# Reading the interface of a HEPN domain minibinder, swap by swap

The surface this binder covers is mostly helical, a stretch of aliphatic and aromatic side chains bordered by charged ones. It belongs to a HEPN AbiU2-like domain-containing protein from Bacillota, and the sequence may represent a single domain. Nobody has made or assayed these binders, so every structure and outcome is a computed prediction.

Target: MKDEIAEELKNYYEQYLYLRDIYYASLDSALAEECSDEGKPFFLMATSACVDSYMMTLARLFDEDGKSAKISVLINKCKKNKDVFNNPEEVFEYLKEKGRSLKKDQGLKNAIEVIRHRRNRYFAHNDHEYFSHSRENDKAVQDESYLPAYQIWSLITFVKELLEKLMVELSIDPNEMQPKYNRELGYILPIIKERQISPIK

Starting binder, 86 residues: MSSLFDDDDDNLFNLENPPNSDEDPDEVNAKLKKLMEKLSKKGVTTAAEYKKELKKAKGGKPFTEMEQFVLYILLADFIIRQSLKR

A model of the two together, with the target as the first chain:
Amino acid sequence: MKDEIAEELKNYYEQYLYLRDIYYASLDSALAEECSDEGKPFFLMATSACVDSYMMTLARLFDEDGKSAKISVLINKCKKNKDVFNNPEEVFEYLKEKGRSLKKDQGLKNAIEVIRHRRNRYFAHNDHEYFSHSRENDKAVQDESYLPAYQIWSLITFVKELLEKLMVELSIDPNEMQPKYNRELGYILPIIKERQISPIK
Amino acid sequence: MSSLFDDDDDNLFNLENPPNSDEDPDEVNAKLKKLMEKLSKKGVTTAAEYKKELKKAKGGKPFTEMEQFVLYILLADFIIRQSLKR
Repeated sequence: MKDEIAEELKNYYEQYLYLRDIYYASLDSALAEECSDEGKPFFLMATSACVDSYMMTLARLFDEDGKSAKISVLINKCKKNKDVFNNPEEVFEYLKEKGRSLKKDQGLKNAIEVIRHRRNRYFAHNDHEYFSHSRENDKAVQDESYLPAYQIWSLITFVKELLEKLMVELSIDPNEMQPKYNRELGYILPIIKERQISPIK
Repeated sequence: MSSLFDDDDDNLFNLENPPNSDEDPDEVNAKLKKLMEKLSKKGVTTAAEYKKELKKAKGGKPFTEMEQFVLYILLADFIIRQSLKR
């Protein structure tokens, strides 16, 4: 059981690292879009792709249609098997509080609801209301399907803290697993801008 | 081109994690969001304008590290929203 939970935590942590990488890439790409006339079409596309990617990743973690969310399943499994952890009672109480936060923290609840709406709209190829009344419904659909980047940061932070706490309680060092994106775009943009390339391209 | 990257702009790209600070990021977010909403009602429409007007609201004082962190997210969020409207 301990080895099974350790393997699952490492798999979740890889998903977290991917989520963190894509999230910061989306923020960096959005700011790069405003700062590079020649790069603007690329950064616009990159931003949209990154946003779609982290929203789908969050949907897999927090909301599965007709099933418990993967994060809730992980919390419950670890509560049932608390004795595999270094401090079983501390872990159990921590997991109780995190499970309560998912149900009672209004900010988390609202964010999860928006993620559910966006996933449903993303997979709805023939949304008749969207197609039939697009001008009037486009803004309302976009508002329901949009989650502010700060709230996404809060969800990512929830996942990070949960996984790192559980990993440490199994004597797994999270620092042995590193992100792949180290904000390199912030380094690259000044170089592109200094080359003074004509915007006619 | 853009005034988003003036003399203190390098901090916007270098912030990866919330700083070790006594400031609560939720409170900073709520405060800065309220100021940005007021600026929107006055006709501010670009991320660079928002940053400039928020700095004026501080009386020219530098943003704290927590403010820089949250502001980075809020400015990127504004640009993302504009991109999604197209």

The binder's helix 3 lies across target L27, A30, L31 and the Y146 to W153 segment. Its helix 1 meets target Y150, and its long N-terminal loop reaches target C35 and R183. All swaps are in the binder, and each mutant is compared with the current lead, initially the starting design.

## P25Q, D26L, A76M and I80L

What follows from changing helices 1 and 3 together? The calculation strongly disfavors this mutant. In the lead, binder P25 and D26 hydrogen-bond to target Y150, A76 sits against target L27 and L31, and I80 against target A30, T47 and V51. The mutant cannot be placed reliably, so its contacts are unknown and no single swap can be blamed.

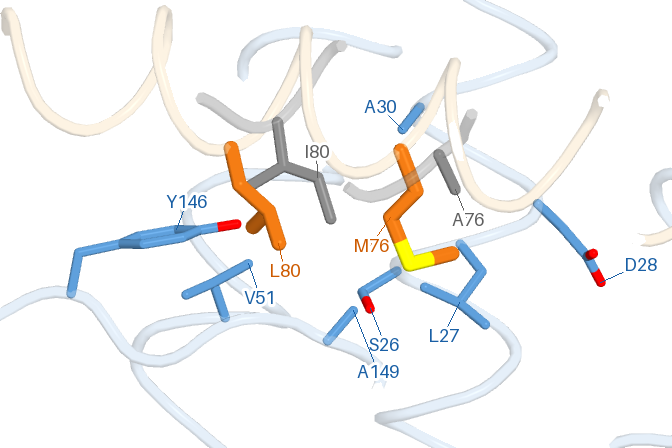
I80L and A76M are overlaid on the earlier pose near target L27, A30 and V51, with old side chains gray, new ones orange and target residues blue. Throughout, dashed lines are the polar contacts of just the one model drawn; some don't hold up in repeat predictions, and the text doesn't count them.

## M1A, N29M, I73M and L75W

How does this set of nonpolar replacements fare? It scores far below the lead. Binder M1 and L75 only graze the target, whereas N29 rests on target Y150 and I73 on target A149, Y150 and W153. Disturbing I73 is a plausible cause, but the model finds no dependable arrangement in which to check.

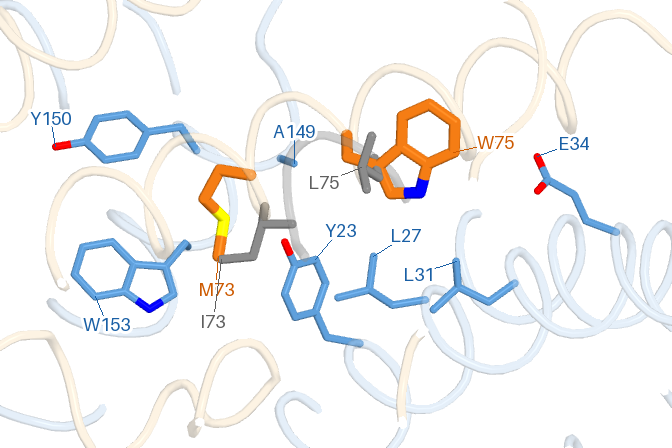
I73M and L75W are shown with target L31, A149, Y150 and W153.

## L15I, E16D, F69D and I73L

What do three conservative swaps and a new charge do? By the model, this mutant is much less likely to bind, and its position is uncertain. Originally, the backbone of binder L15 hydrogen-bonds to target R183, E16 pairs with target R20, and F69 and I73 cover target W153. Aspartate seems a poor partner for that ring, though its effect is not isolated.

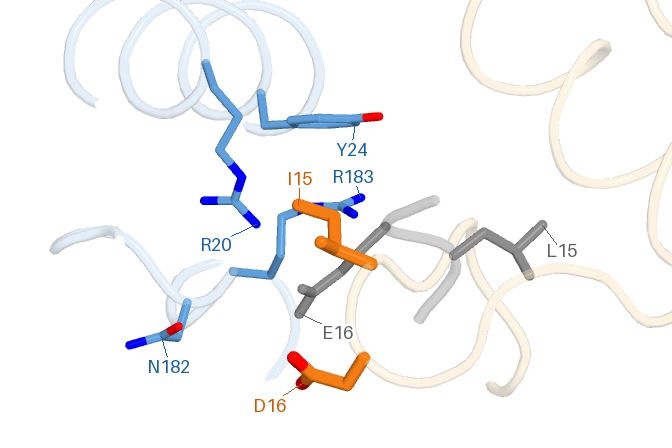
L15I and E16D are overlaid on the earlier pose beside target R20, Y24 and R183.

## L4G, F13M, N29D and R81M

Where does this combination land? It scores about level with the lead, which stays. Binder position 4 loses its faint contacts, and position 81 leaves target Y146. M13 keeps a backbone bond to target R183 but gives up the ring's contacts with target D28, G186 and L189.

The binder shifts, and its D29 trades target Y150 for hydrogen bonds to Y146 and the A149 backbone. Binder L12 moves onto target D28, R183 and G186, perhaps compensating for F13.

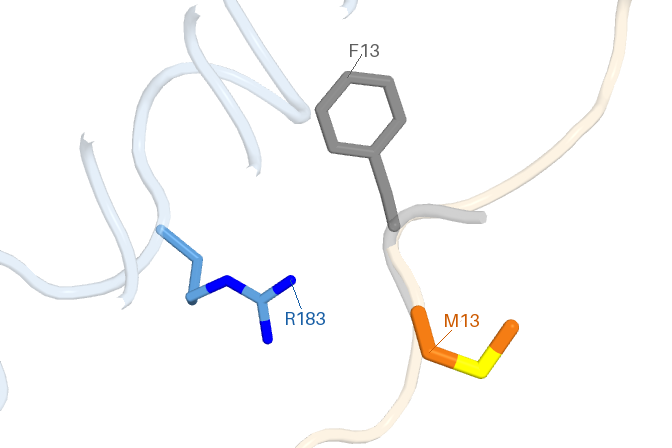
F13M is shown near target R183, with the old binder overlaid on the new pose.

## N29K

Does a positive charge in helix 1 matter? The calculation is essentially indifferent, and the swap is not kept. Binder K29 leans on target Y150 as asparagine does, suggesting that this contact does not need the amide.

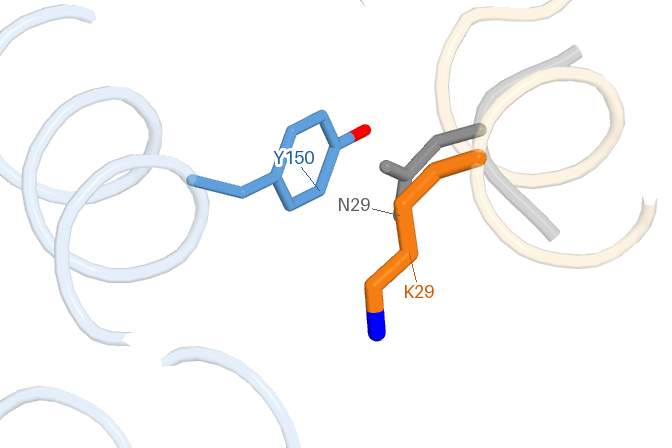
N29K is shown beside target Y150.

## L4K, F69N, L75I and S83N

What about a loop swap with three in helix 3? The result is far inferior by the score. Binder K4 makes no lasting contact, I75 settles against target L31, and N83 retains the hydrogen bond to target E33 while adding L44. However, N69 loses target W153 and the binder moves, so the lost aromatic contact may outweigh those gains.

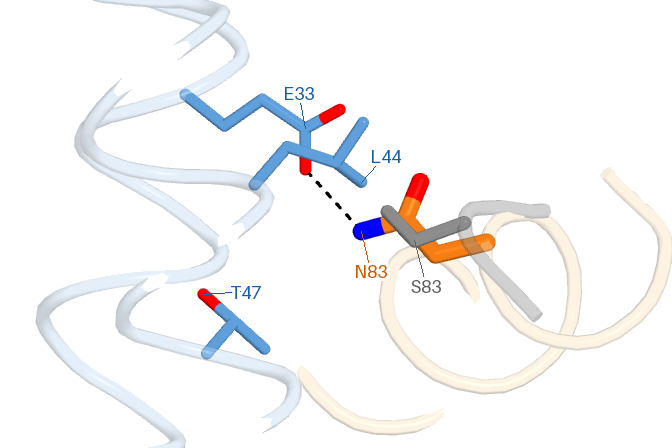
S83N is shown with target E33, L44 and T47.

## F69V

Can valine stand in for phenylalanine? This mutant scores far below the lead. Binder V69 no longer reaches target W153, the complex rearranges, and binder P18 loses W153 too. This single swap suggests that being hydrophobic is not enough. A need for the ring's size would also fit the aspartate and asparagine mutants.

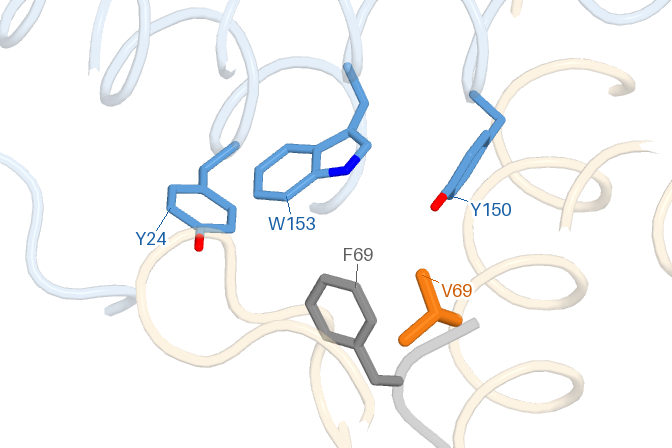
F69V is shown with target Y24, Y150 and W153.

## D8P

What does proline do in the N-terminal loop? The calculation favors it, and the mutant becomes the current lead. Neither residue holds a contact with the target, but binder L12 gains a backbone bond to target R183 and binder Y72 meets target Y24. Proline restricts the backbone, so it may help indirectly by organizing the loop.

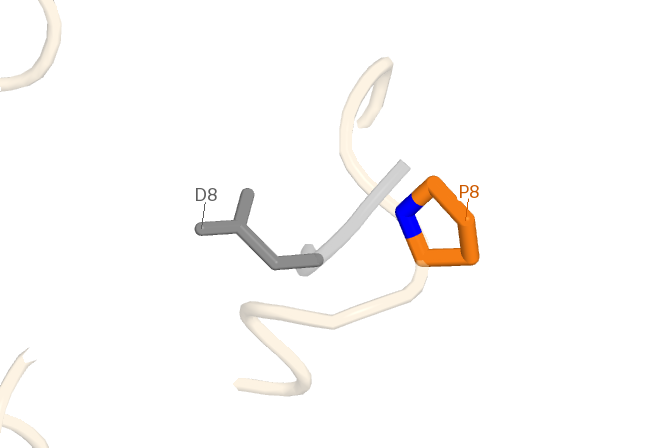
D8P is shown with the old binder overlaid on the new pose and no target residue close enough to draw.

## T46S

Does removing a methyl group from another loop register? The score is about unchanged, so T46 stays. Both side chains lie clear of the target, and the loss of binder P25's packing against target Y150 carries no evident cost.

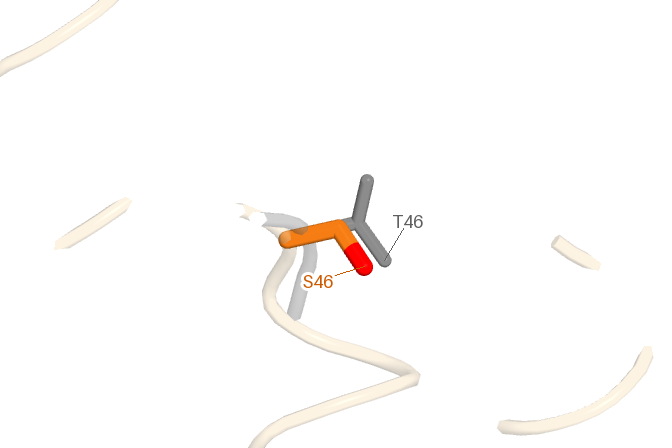
T46S is shown with no target residue near enough to draw.

## I73F

How does a larger side chain fare in the middle of helix 3? It is inferior by the score and is dropped. Binder F73 keeps target A149, Y150 and W153 and adds Y23 and L27, but binder L12 and L15 lose their backbone bonds to target R183. Extra local contact may come at the expense of the fit elsewhere.

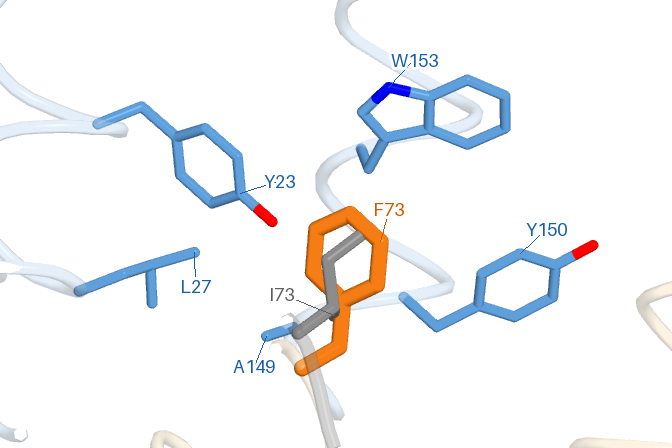
I73F is shown among target Y23, L27, A149, Y150 and W153.

## F5L, L12W, N17D and I80M

What comes of three loop swaps plus one in helix 3? By the model, this mutant is more likely to bind, and all four swaps join P8 in the current lead. Binder L5 keeps target L31 and C35 and adds L189, while W12 exchanges a backbone bond to target R183 for contact with L31.

Binder D17 still rests on target Y24, but now hydrogen-bonds to it and to W153, with a backbone bond to K160. Flexible M80 keeps target A30 and T47 and trades V51 for S26 and L27. Carboxylate bonding and nonpolar fit could both contribute, but the credit cannot be divided.

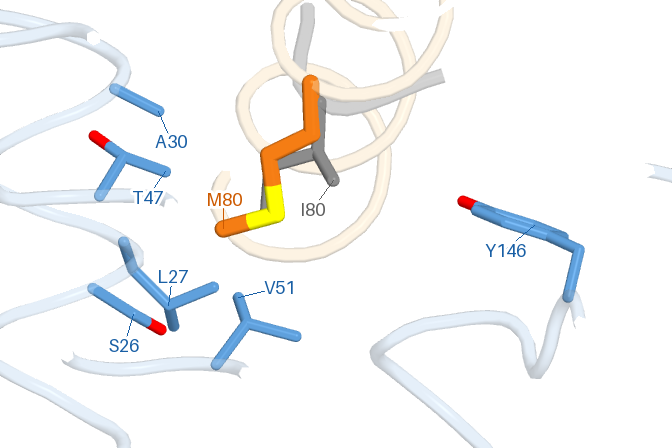
I80M is shown with target S26, L27, A30, T47 and V51.

## L5I, P25V, N29L and D77I

What if all four positions take branched, nonpolar side chains? The mutant is heavily disfavored by the calculation. Binder I5 loses target L31, V25 loses W153 and a backbone bond to Y150, and L29 stays against Y150. Binder I77 still touches target A149 but cannot reproduce aspartate's hydrogen bonds to Y146 and the A149 backbone, a likely part of the cost.

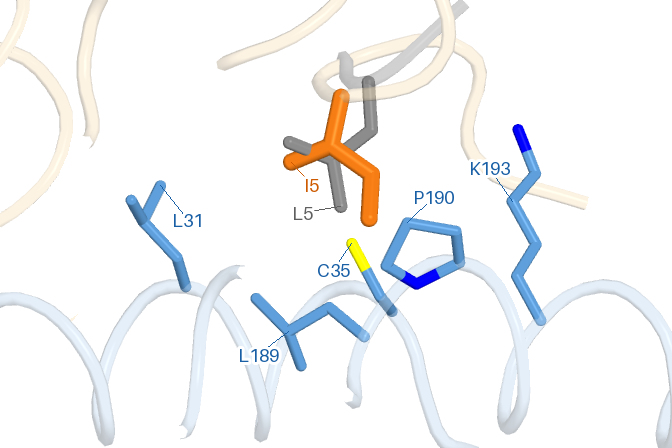
L5I is shown with target L31, C35 and L189.

## L4Y, L5T, D17E and D77G

How do these loop swaps do alongside a glycine in helix 3? They score far below the lead, and the binder is repositioned. Its Y4 moves from target L31 to C35 and K193, while T5 loses its hold. Binder E17 forms a salt bridge with target K160 but abandons Y24 and W153. G77 merely brushes the target, again without aspartate's bonds, and glycine may also weaken the helix.

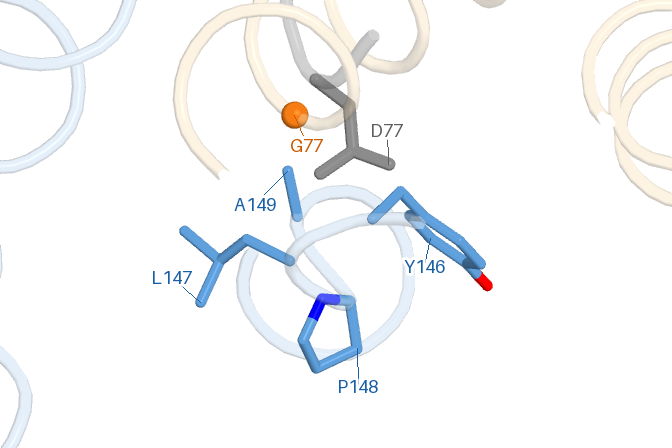
D77G is shown beside target Y146, L147, P148 and A149.

## W12L, D77E, M80I and L84R

What happens when two reversions accompany two charged replacements? The mutant is less likely to bind, by the model. Binder L12 returns from target L31 to R183, and I80 gives up target S26 and L27 while gaining L147. The longer E77 keeps the bond to the target's A149 backbone but misses Y146. Binder R84 loses target Y146 and Q142 and approaches target R118, where like charges may repel.

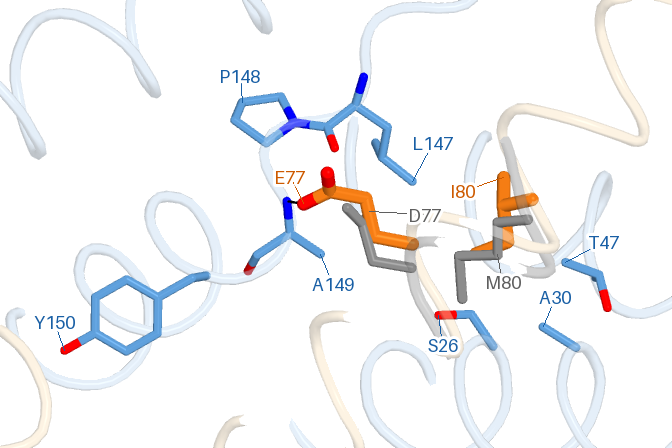
M80I and D77E are shown with target S26, A30, T47, L147 and A149.

## A76R

What does arginine do in place of this helix 3 alanine? It proves far inferior by the score. Binder R76 still touches target L27, but binder D17 loses target Y24 and W153. A long, charged side chain probably crowds this largely nonpolar spot, and limited room would also fit the earlier mutant containing A76M.

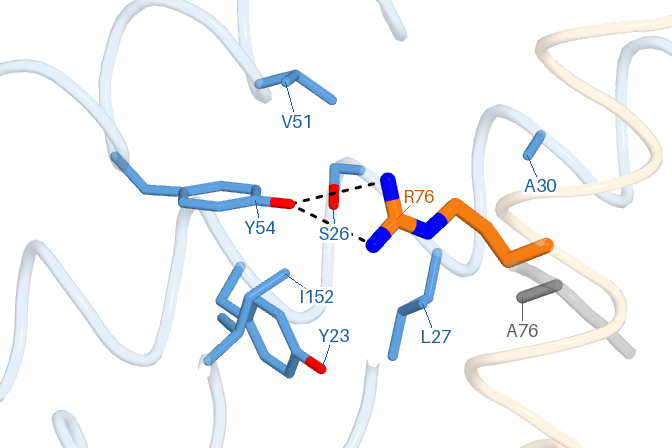
A76R is shown among target Y23, S26, L27, A30 and V51.

## F13L, I73V, I79V and R81Y

What is the effect of three smaller side chains and a new tyrosine? The calculation disfavors them by a wide margin. Binder L13 keeps target G186 and gains Y187 but loses D28, L31 and R183. Binder V73 loses target W153, and V79 loses L31 and E34, while Y81 retains Y146. Thinner coverage of the target is a reasonable explanation, though no swap is tested alone.

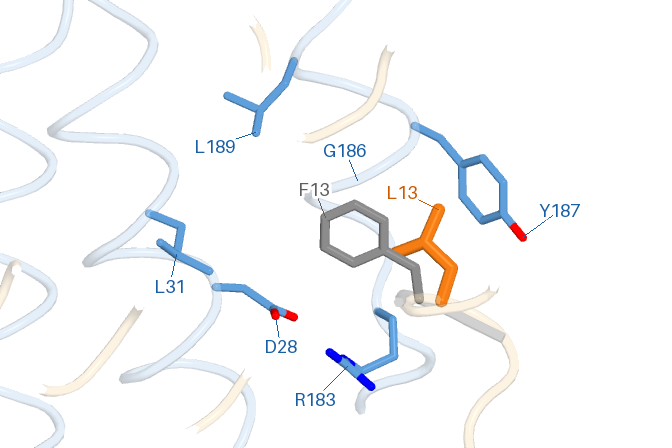
F13L is shown with target D28, L31, R183, G186 and Y187.

## What this target wants from a binder

The best design overall carries F5L, D8P, L12W, N17D and I80M. It scores far above the start, and its interface is modelled with confidence.

Final binder: MSSLLDDPDDNWFNLEDPPNSDEDPDEVNAKLKKLMEKLSKKGVTTAAEYKKELKKAKGGKPFTEMEQFVLYILLADFIMRQSLKR

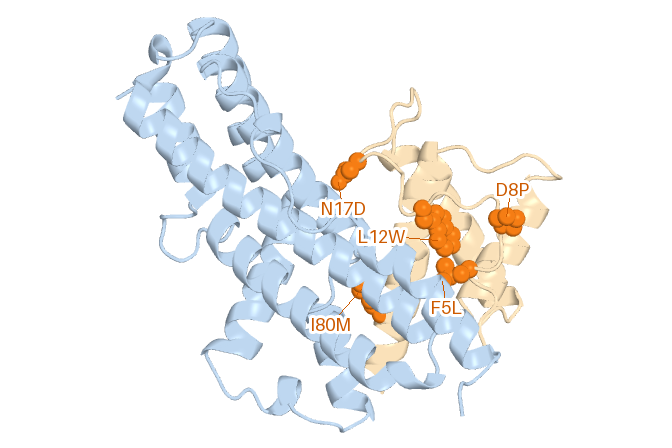
The final complex shows the target in pale blue and the binder in pale orange, with side chains changed from the start as orange spheres.

The predictions favor an interface built on binder helix 3: aromatic F69 against target W153, medium-sized I73 beside it, and small A76 against target L27. Single swaps support each of these choices. Evidence from combined swaps also favors a short carboxylate at binder position 77, bonding to target Y146 and A149, and nonpolar I79 and M80 around target A30. Binder Y72, P25 and D26 supply hydrogen bonds to target D28 and Y150, though their individual worth is untested.

In the binder's loop, the model favors P8 and, as a group, nonpolar L5, W12 and F13 around target L31 with D17 bonding to target Y24 and W153. Binder positions 29 and 46 tolerate some change. The predictions argue against shrinking F69, enlarging I73, putting bulk or charge at position 76, or giving up the hydrogen bonds of D77.